# Substitutions in a nanobody designed against a tetratricopeptide repeat protein

The starting design is a 124-residue nanobody (VHH) that lies across a largely helical surface of a tetratricopeptide repeat protein from Pseudomonadota. All structures are computed, and every statement about binding is a prediction drawn from a modeled interface, not a measurement.

Target sequence, possibly a single domain: MSMIDNFERMLAAGQDSPLLRYSLGLEYGKAGEHARAVEHLRNAVEQDPGYSAAWKQLGGALAETGDAEGAIAAYEKGIEAAENKGDKQAAKEMRVFLKRLQR

Starting design: AVQLQASGGGFVQPGGSLRLSCAASGFTGSEGFMGWFRQAPGKEREFVSYIDLENGKTYYEDSVKGRFTISRDNSKNTVYLQMNSLRAEDTATYYCAALVIEKAGGSDDVYLYWGQGTQVTVSS

Predicted complex (target, then binder):
Amino acid sequence: MSMIDNFERMLAAGQDSPLLRYSLGLEYGKAGEHARAVEHLRNAVEQDPGYSAAWKQLGGALAETGDAEGAIAAYEKGIEAAENKGDKQAAKEMRVFLKRLQR
Amino acid sequence: AVQLQASGGGFVQPGGSLRLSCAASGFTGSEGFMGWFRQAPGKEREFVSYIDLENGKTYYEDSVKGRFTISRDNSKNTVYLQMNSLRAEDTATYYCAALVIEKAGGSDDVYLYWGQGTQVTVSS
Repeated sequence: MSMIDNFERMLAAGQDSPLLRYSLGLEYGKAGEHARAVEHLRNAVEQDPGYSAAWKQLGGALAETGDAEGAIAAYEKGIEAAENKGDKQAAKEMRVFLKRLQR
Repeated sequence: AVQLQASGGGFVQPGGSLRLSCAASGFTGSEGFMGWFRQAPGKEREFVSYIDLENGKTYYEDSVKGRFTISRDNSKNTVYLQMNSLRAEDTATYYCAALVIEKAGGSDDVYLYWGQGTQVTVSS
């Protein structure tokens, strides 16, 4: 049974959390299903707006779908979330990604 | 790598109780969960319960709510499943599982680790 199958069964059983949504987003992204990844990652940050890792992955997934404006917005929110937690490394990484999209 | 050692299974009459333990080693992060899945003969492995390693929130499959309680002893890196009011349909092999988020090289990876199963049999 794939990890996606396990996570989807957990979700169908009513177990919906930012961690589960983030994990599905990562797995769908690795599978190249970027629209599916965006769906789950949006849900993750809706549940937990301070989830900087989920904002970062959402920005990446949105960029893969060709939605540069959405990706920029997601990275901006991810930078804010990372800075509020004192995660300077995450903020720096997202600034690099943001800069690449804004040229 | 994460290593998981499950124990505590056994034979019990309906209405009885059992307590499962899962000892973990090799954890290097704070993000993920530890929990329990089960598999009855001829059925797919199904979710039972998990505890979020960062915030301690607990989650339960509907049929076990109110009967099963998951808990964690951080000092021993051990997760417990207290199973009360056991029923024949709870008969299964119970697997400890750990979901771990690893941050490496600018990309996160999700890993799902499994322990060896421990048998729970509920019978008259």

Numbering runs sequentially along each chain and follows no antibody scheme. Binder residues F33 (CDR1), Y50 (CDR2), F37 and F47 (both framework) gather around target M10. Nearby, binder Y50, Y59 and Y60 engage the target loop carrying Q15 and S17, while binder E31 hydrogen-bonds to target Y51. CDR3 covers a mostly nonpolar patch that includes target M3, F7, Y22 and L26. Each step alters the current lead, initially this design, and is compared with it.

## 1. I101L/L112R

The double substitution I101L/L112R in CDR3 scores far below the starting design. Beforehand, I101 rests on target Y22 and L112 on target M3 and N6; afterward, the binder cannot be placed reliably. Leucine shifts the branch point at 101, and arginine brings a charge next to a nonpolar methionine. Either could disturb the fit, and their effects cannot be separated.

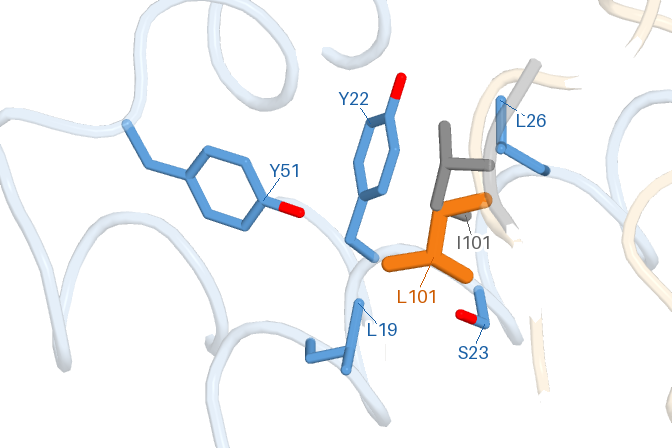
I101L overlaid on the earlier pose, with the old side chain gray, the new one orange, and target L19, Y22, S23, L26 and Y51 blue. In every panel, a dashed line is a polar contact in that particular model; some don't hold up in repeat predictions, and the text doesn't count them.

## 2. K57F/I101V

K57F/I101V is predicted to impair binding. Binder position 57, in CDR2, makes no consistent contact with the target here as either lysine or phenylalanine. In CDR3, valine still meets target Y22, although it is one carbon smaller than isoleucine. The contacts offer no clear explanation, and the starting design remains the current lead.

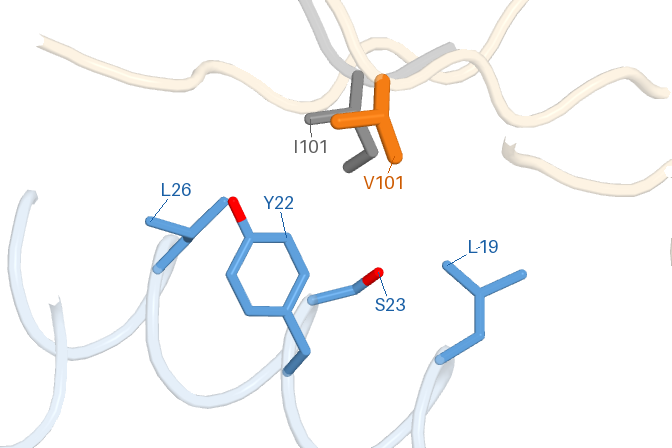
I101V beside target L19, Y22, S23 and L26.

## 3. F33L/D108S

With F33L/D108S, the design comes out far behind in the prediction. In the current lead, F33 in CDR1 sits against target M10 and L19, while D108 in CDR3 hydrogen-bonds to target Y22 and touches L26. The variant has no dependable binding geometry. Losing the aromatic ring or replacing the carboxylate with a shorter, neutral group could each be responsible.

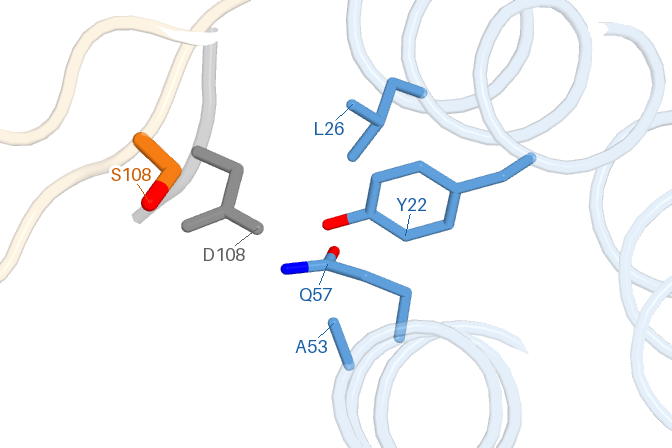
D108S superimposed on the earlier pose, near target Y22, L26, A53 and Q57.

## 4. D52E

The CDR2 substitution D52E is expected to enhance affinity. Aspartate only grazes target L19, whereas glutamate settles against it. Because the charge is unchanged, the benefit plausibly comes from the extra methylene, which adds reach and nonpolar surface. A hydrogen bond also appears between binder S107 and target Q57. The D52E variant becomes the current lead.

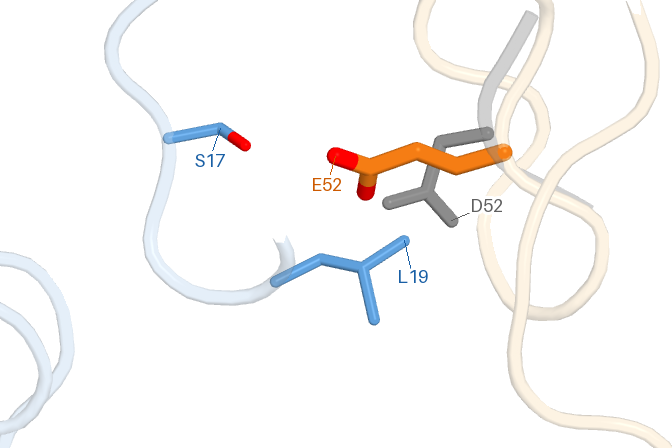
D52E next to target S17 and L19.

## 5. I101V

Made alone on the D52E background, I101V scores below the current lead. Isoleucine at this CDR3 position now spans target L19 and Y22, but valine reaches only Y22. Binder D108 gains a salt bridge with target K56, while hydrogen bonds from the binder's G106 backbone to target K56 and from S107 to target Q57 disappear. The extra carbon of isoleucine may help seat the loop, and I101 is retained.

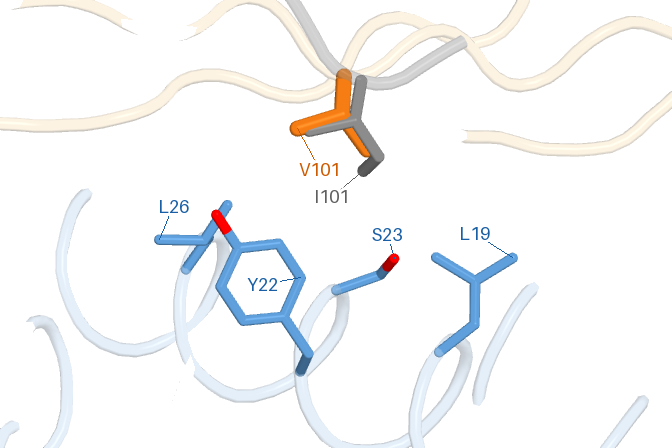
I101V with target L19, Y22, S23 and L26 around it.

## 6. L99Y

L99Y, in CDR3, is predicted to improve binding. Leucine contacts only target F7. Tyrosine extends across target M3, F7, S23 and E27 and forms a hydrogen bond with E27, so a ring with a polar tip appears well suited to this nonpolar patch with an acidic edge.

Neighboring contacts shift as well. Binder F33 trades target M10 for F7, and binder E52 replaces Y50 as a hydrogen-bond partner of target S17. The current lead is now D52E/L99Y.

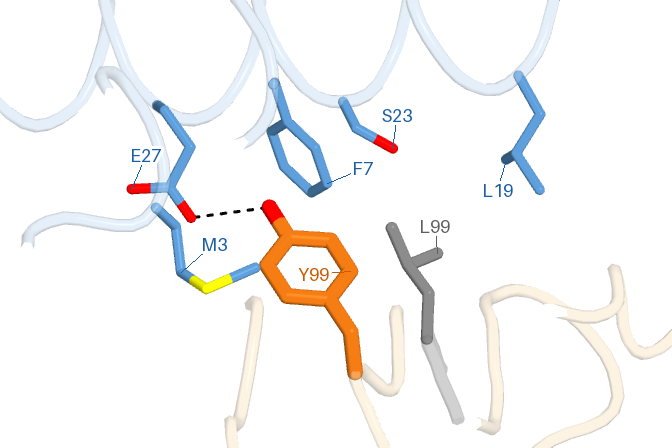
L99Y among target M3, F7, L19, S23 and E27.

## 7. E31R

The charge reversal E31R in CDR1 is expected to reduce affinity. Glutamate lies against target L19 and hydrogen-bonds to Y51, whereas arginine merely brushes target Y22 and A53. Binder Y99 also loses target M3, and binder D108 gives up its salt bridge with target K56 while gaining contact with L26. The longer side chain seems to unsettle several interactions without making a firm one of its own.

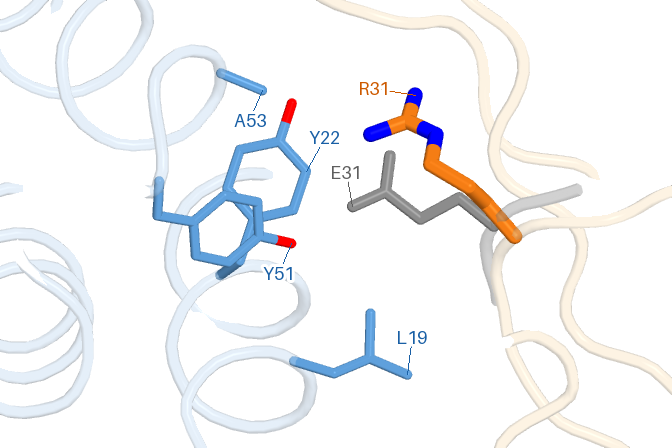
E31R near target L19, Y22, Y51 and A53.

## 8. K57N

K57N scores far below the current lead. By this stage, K57 in CDR2 lies along target S17, and the shorter, neutral asparagine keeps no lasting contact. Three binder interactions vanish elsewhere: the Y60 backbone hydrogen bond to target Q15, the K103 salt bridge with target D87 and the S107 hydrogen bond to target Q57. This spread suggests that the lysine helps orient the binder as a whole.

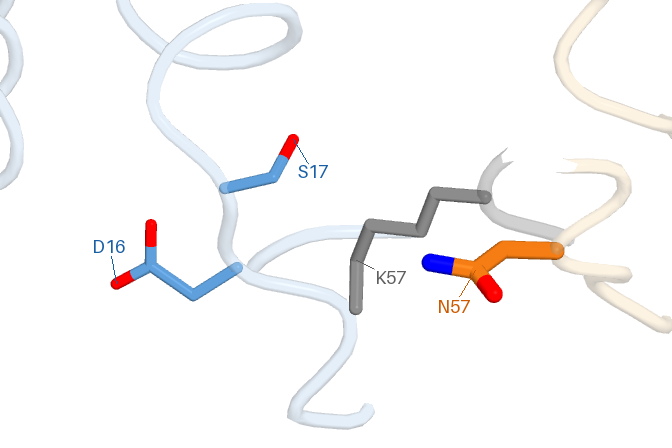
K57N beside target D16 and S17.

## 9. V110W

The CDR3 substitution V110W is predicted to impair binding severely. Valine touches target L26 and K30. Tryptophan covers target L19, S23 and L26, and its backbone hydrogen-bonds to K30. However, binder E31 loses target L19, binder K57 loses target S17, and binder Y99 loses target S23. The bulky indole probably gains its contacts by displacing others, so V110 stays.

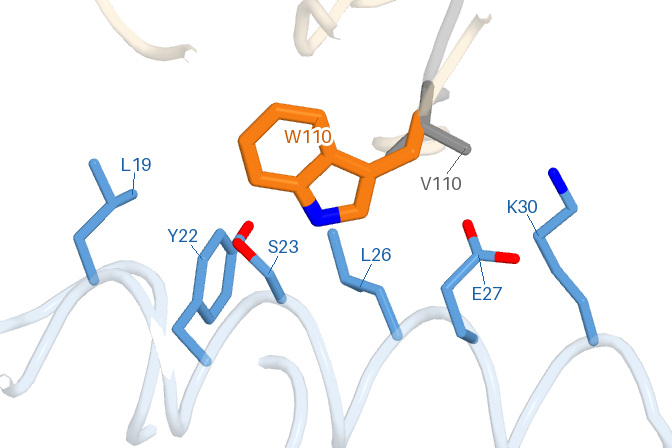
V110W with target L19, Y22, S23, L26, E27 and K30.

## 10. G32A/E52D

G32A/E52D comes out far behind in the prediction. G32 in CDR1 just skims target L19, while E52 in CDR2 rests on L19 and hydrogen-bonds to target S17. No trustworthy placement emerges for the variant. Shortening residue 52 reverses step 4 and is a plausible contributor, but the starting design accommodates aspartate there, and the added methyl at 32 may also matter.

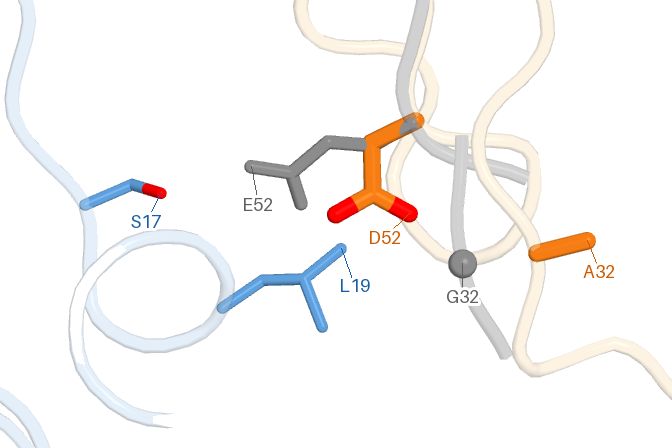
G32A and E52D overlaid on the earlier pose, beside target S17 and L19.

## 11. E52R/S107G

Together, E52R and S107G are expected to reduce affinity sharply. They remove the CDR2 glutamate that engages target S17 and L19 and the CDR3 serine that hydrogen-bonds to target Q57. The resulting complex is too uncertain for new contacts to be read. Arginine is larger and oppositely charged, and glycine can loosen a loop, but neither effect is isolated.

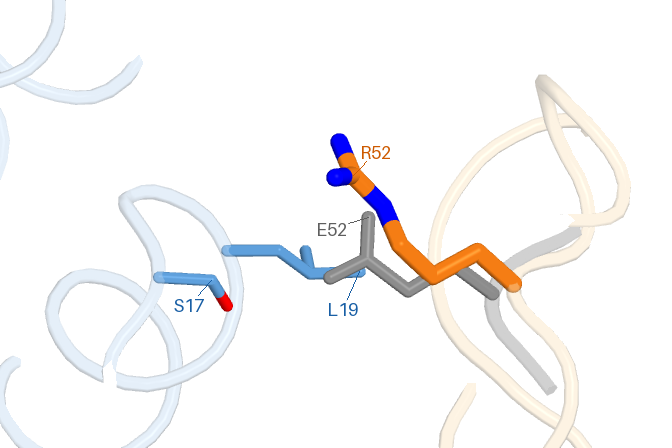
E52R next to target S17 and L19.

## 12. K57E

The single substitution K57E in CDR2 scores far below the current lead, which is still D52E/L99Y. Like asparagine, glutamate fails to hold target S17, and the same links to target Q15, D87 and Q57 are lost. Repulsion from target D16 is possible, but neutral asparagine also fares poorly. Loss of lysine's reach or positive charge better fits both results.

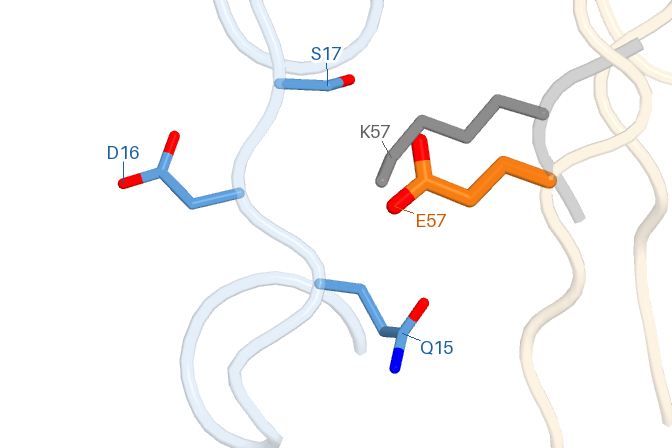
K57E near target Q15, D16 and S17.

## 13. E31N/G32A

The CDR1 pair E31N/G32A comes out ahead in the prediction. Asparagine gives up the hydrogen bond to target Y51 and only grazes L19, and alanine touches L19 as lightly as glycine does. Binder D108 gains target L26 but loses its salt bridge with K56, and binder Y50 loses target M10.

These contacts do not explain the gain. Alanine may restrict the loop's flexibility, but G32A also appears in step 10, and neither substitution can be credited alone. Both are carried forward with D52E/L99Y.

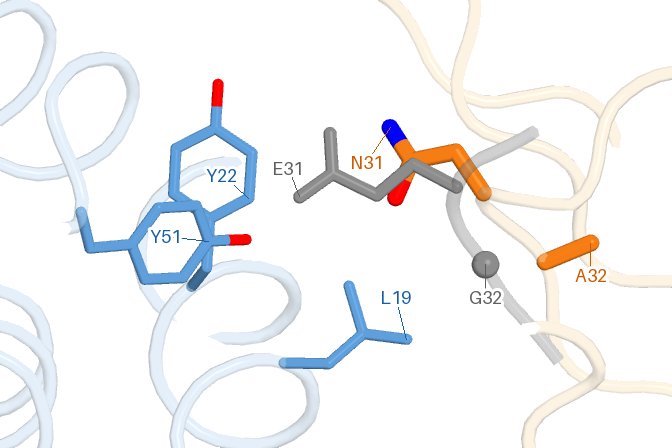
E31N and G32A with target L19, Y22 and Y51.

## 14. Y99Q/D108I

Y99Q/D108I is predicted to impair binding greatly. Both CDR3 residues normally combine packing with a hydrogen bond, Y99 to target E27 and D108 to target Y22. Glutamine lacks the ring, and the isoleucine side chain cannot hydrogen-bond. The variant finds no well-defined position on the target, so the share of each substitution is unknown.

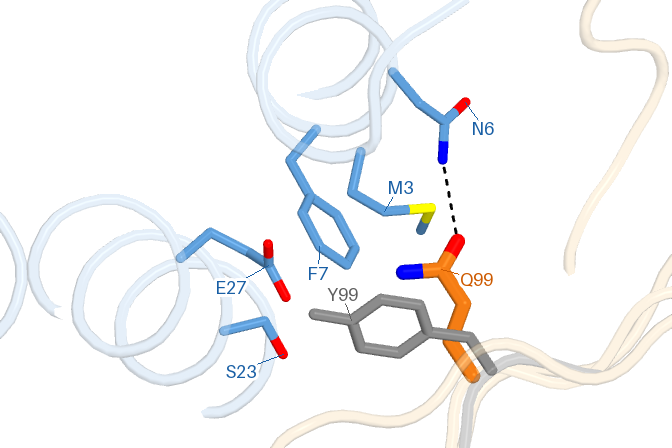
Y99Q among target M3, N6, F7, S23 and E27.

## 15. Y99F

Y99F, which removes only a hydroxyl from CDR3, scores far below the current lead. Phenylalanine keeps target M3 and F7 and adds N6, but loses S23 and E27, including the hydrogen bond. Other contacts rearrange, with binder Y50 moving from target M3 to M10 and binder K57 leaving target S17. The hydroxyl therefore seems to anchor the ring and, through it, the surrounding interface.

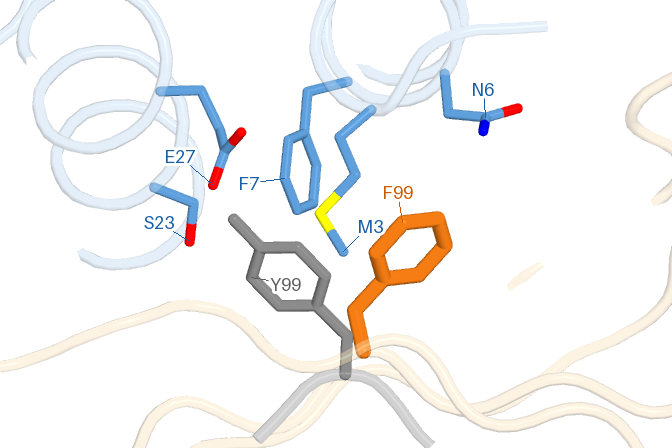
Y99F beside target M3, N6, F7, S23 and E27.

## 16. Y99I

At the same position, Y99I is expected to reduce affinity substantially. Isoleucine retains target M3 and F7 but reaches neither S23 nor E27. Binder Y50 again shifts from target M3 to M10, and the Y60 backbone hydrogen bond to target Q15 is lost. As with phenylalanine, nonpolar contact alone appears unable to replace tyrosine.

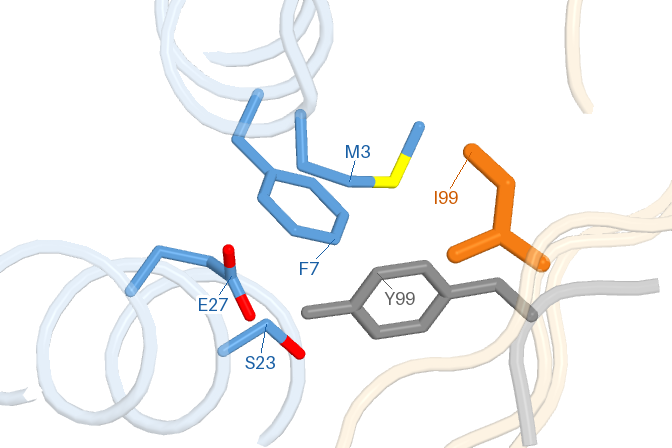
Y99I near target M3, F7, S23 and E27.

## The final design and what the target favors

The best design overall is E31N/G32A/D52E/L99Y, from step 13. It scores far above the starting design, and its interface is predicted with confidence.

Final design: AVQLQASGGGFVQPGGSLRLSCAASGFTGSNAFMGWFRQAPGKEREFVSYIELENGKTYYEDSVKGRFTISRDNSKNTVYLQMNSLRAEDTATYYCAAYVIEKAGGSDDVYLYWGQGTQVTVSS

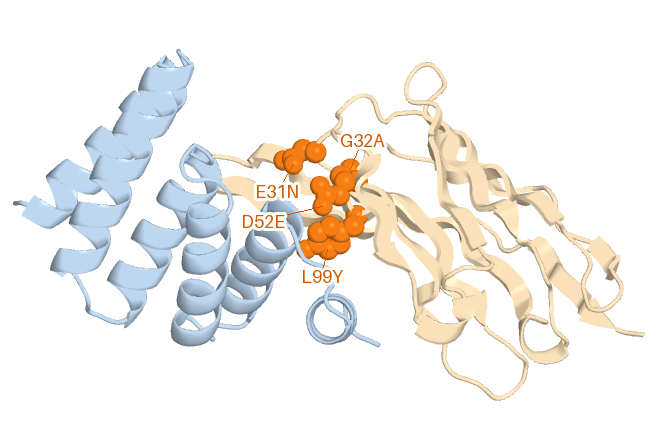
The final complex, with the target pale blue, the binder pale orange, and side chains that differ from the start as orange spheres.

The predictions favor aromatic and aliphatic side chains over the target's nonpolar helical surface. Binder F33, F47, Y50 and L112 together cover target M3, F7, M10, L19 and L20. The clearest preference is for tyrosine at binder position 99, whose ring joins this cluster while its hydroxyl reaches target E27. Around target Y22 and L26, isoleucine is preferred to valine at binder position 101, and valine to tryptophan at 110. Binder D108 adds a hydrogen bond to target Y22, although it, F33 and L112 are changed only in double substitutions.

At the target loop from Q15 to S17, the predictions favor long polar side chains. Binder E52 links target S17 and L19, and binder K57 hydrogen-bonds to the backbone of target D16, with binder Y59 and Y60 holding the same loop. Salt bridges from binder E61 to target R9 and from binder K103 to target E93 are modeled but untested, and K103 also lies near the like-charged target K56. In CDR1, N31 and A32 are favored as a pair despite little direct contact.

The changes to avoid, by these predictions, are removing the hydroxyl at binder position 99, shortening 52 or 101, replacing K57 with asparagine or glutamate, and introducing arginine at 31 or tryptophan at 110.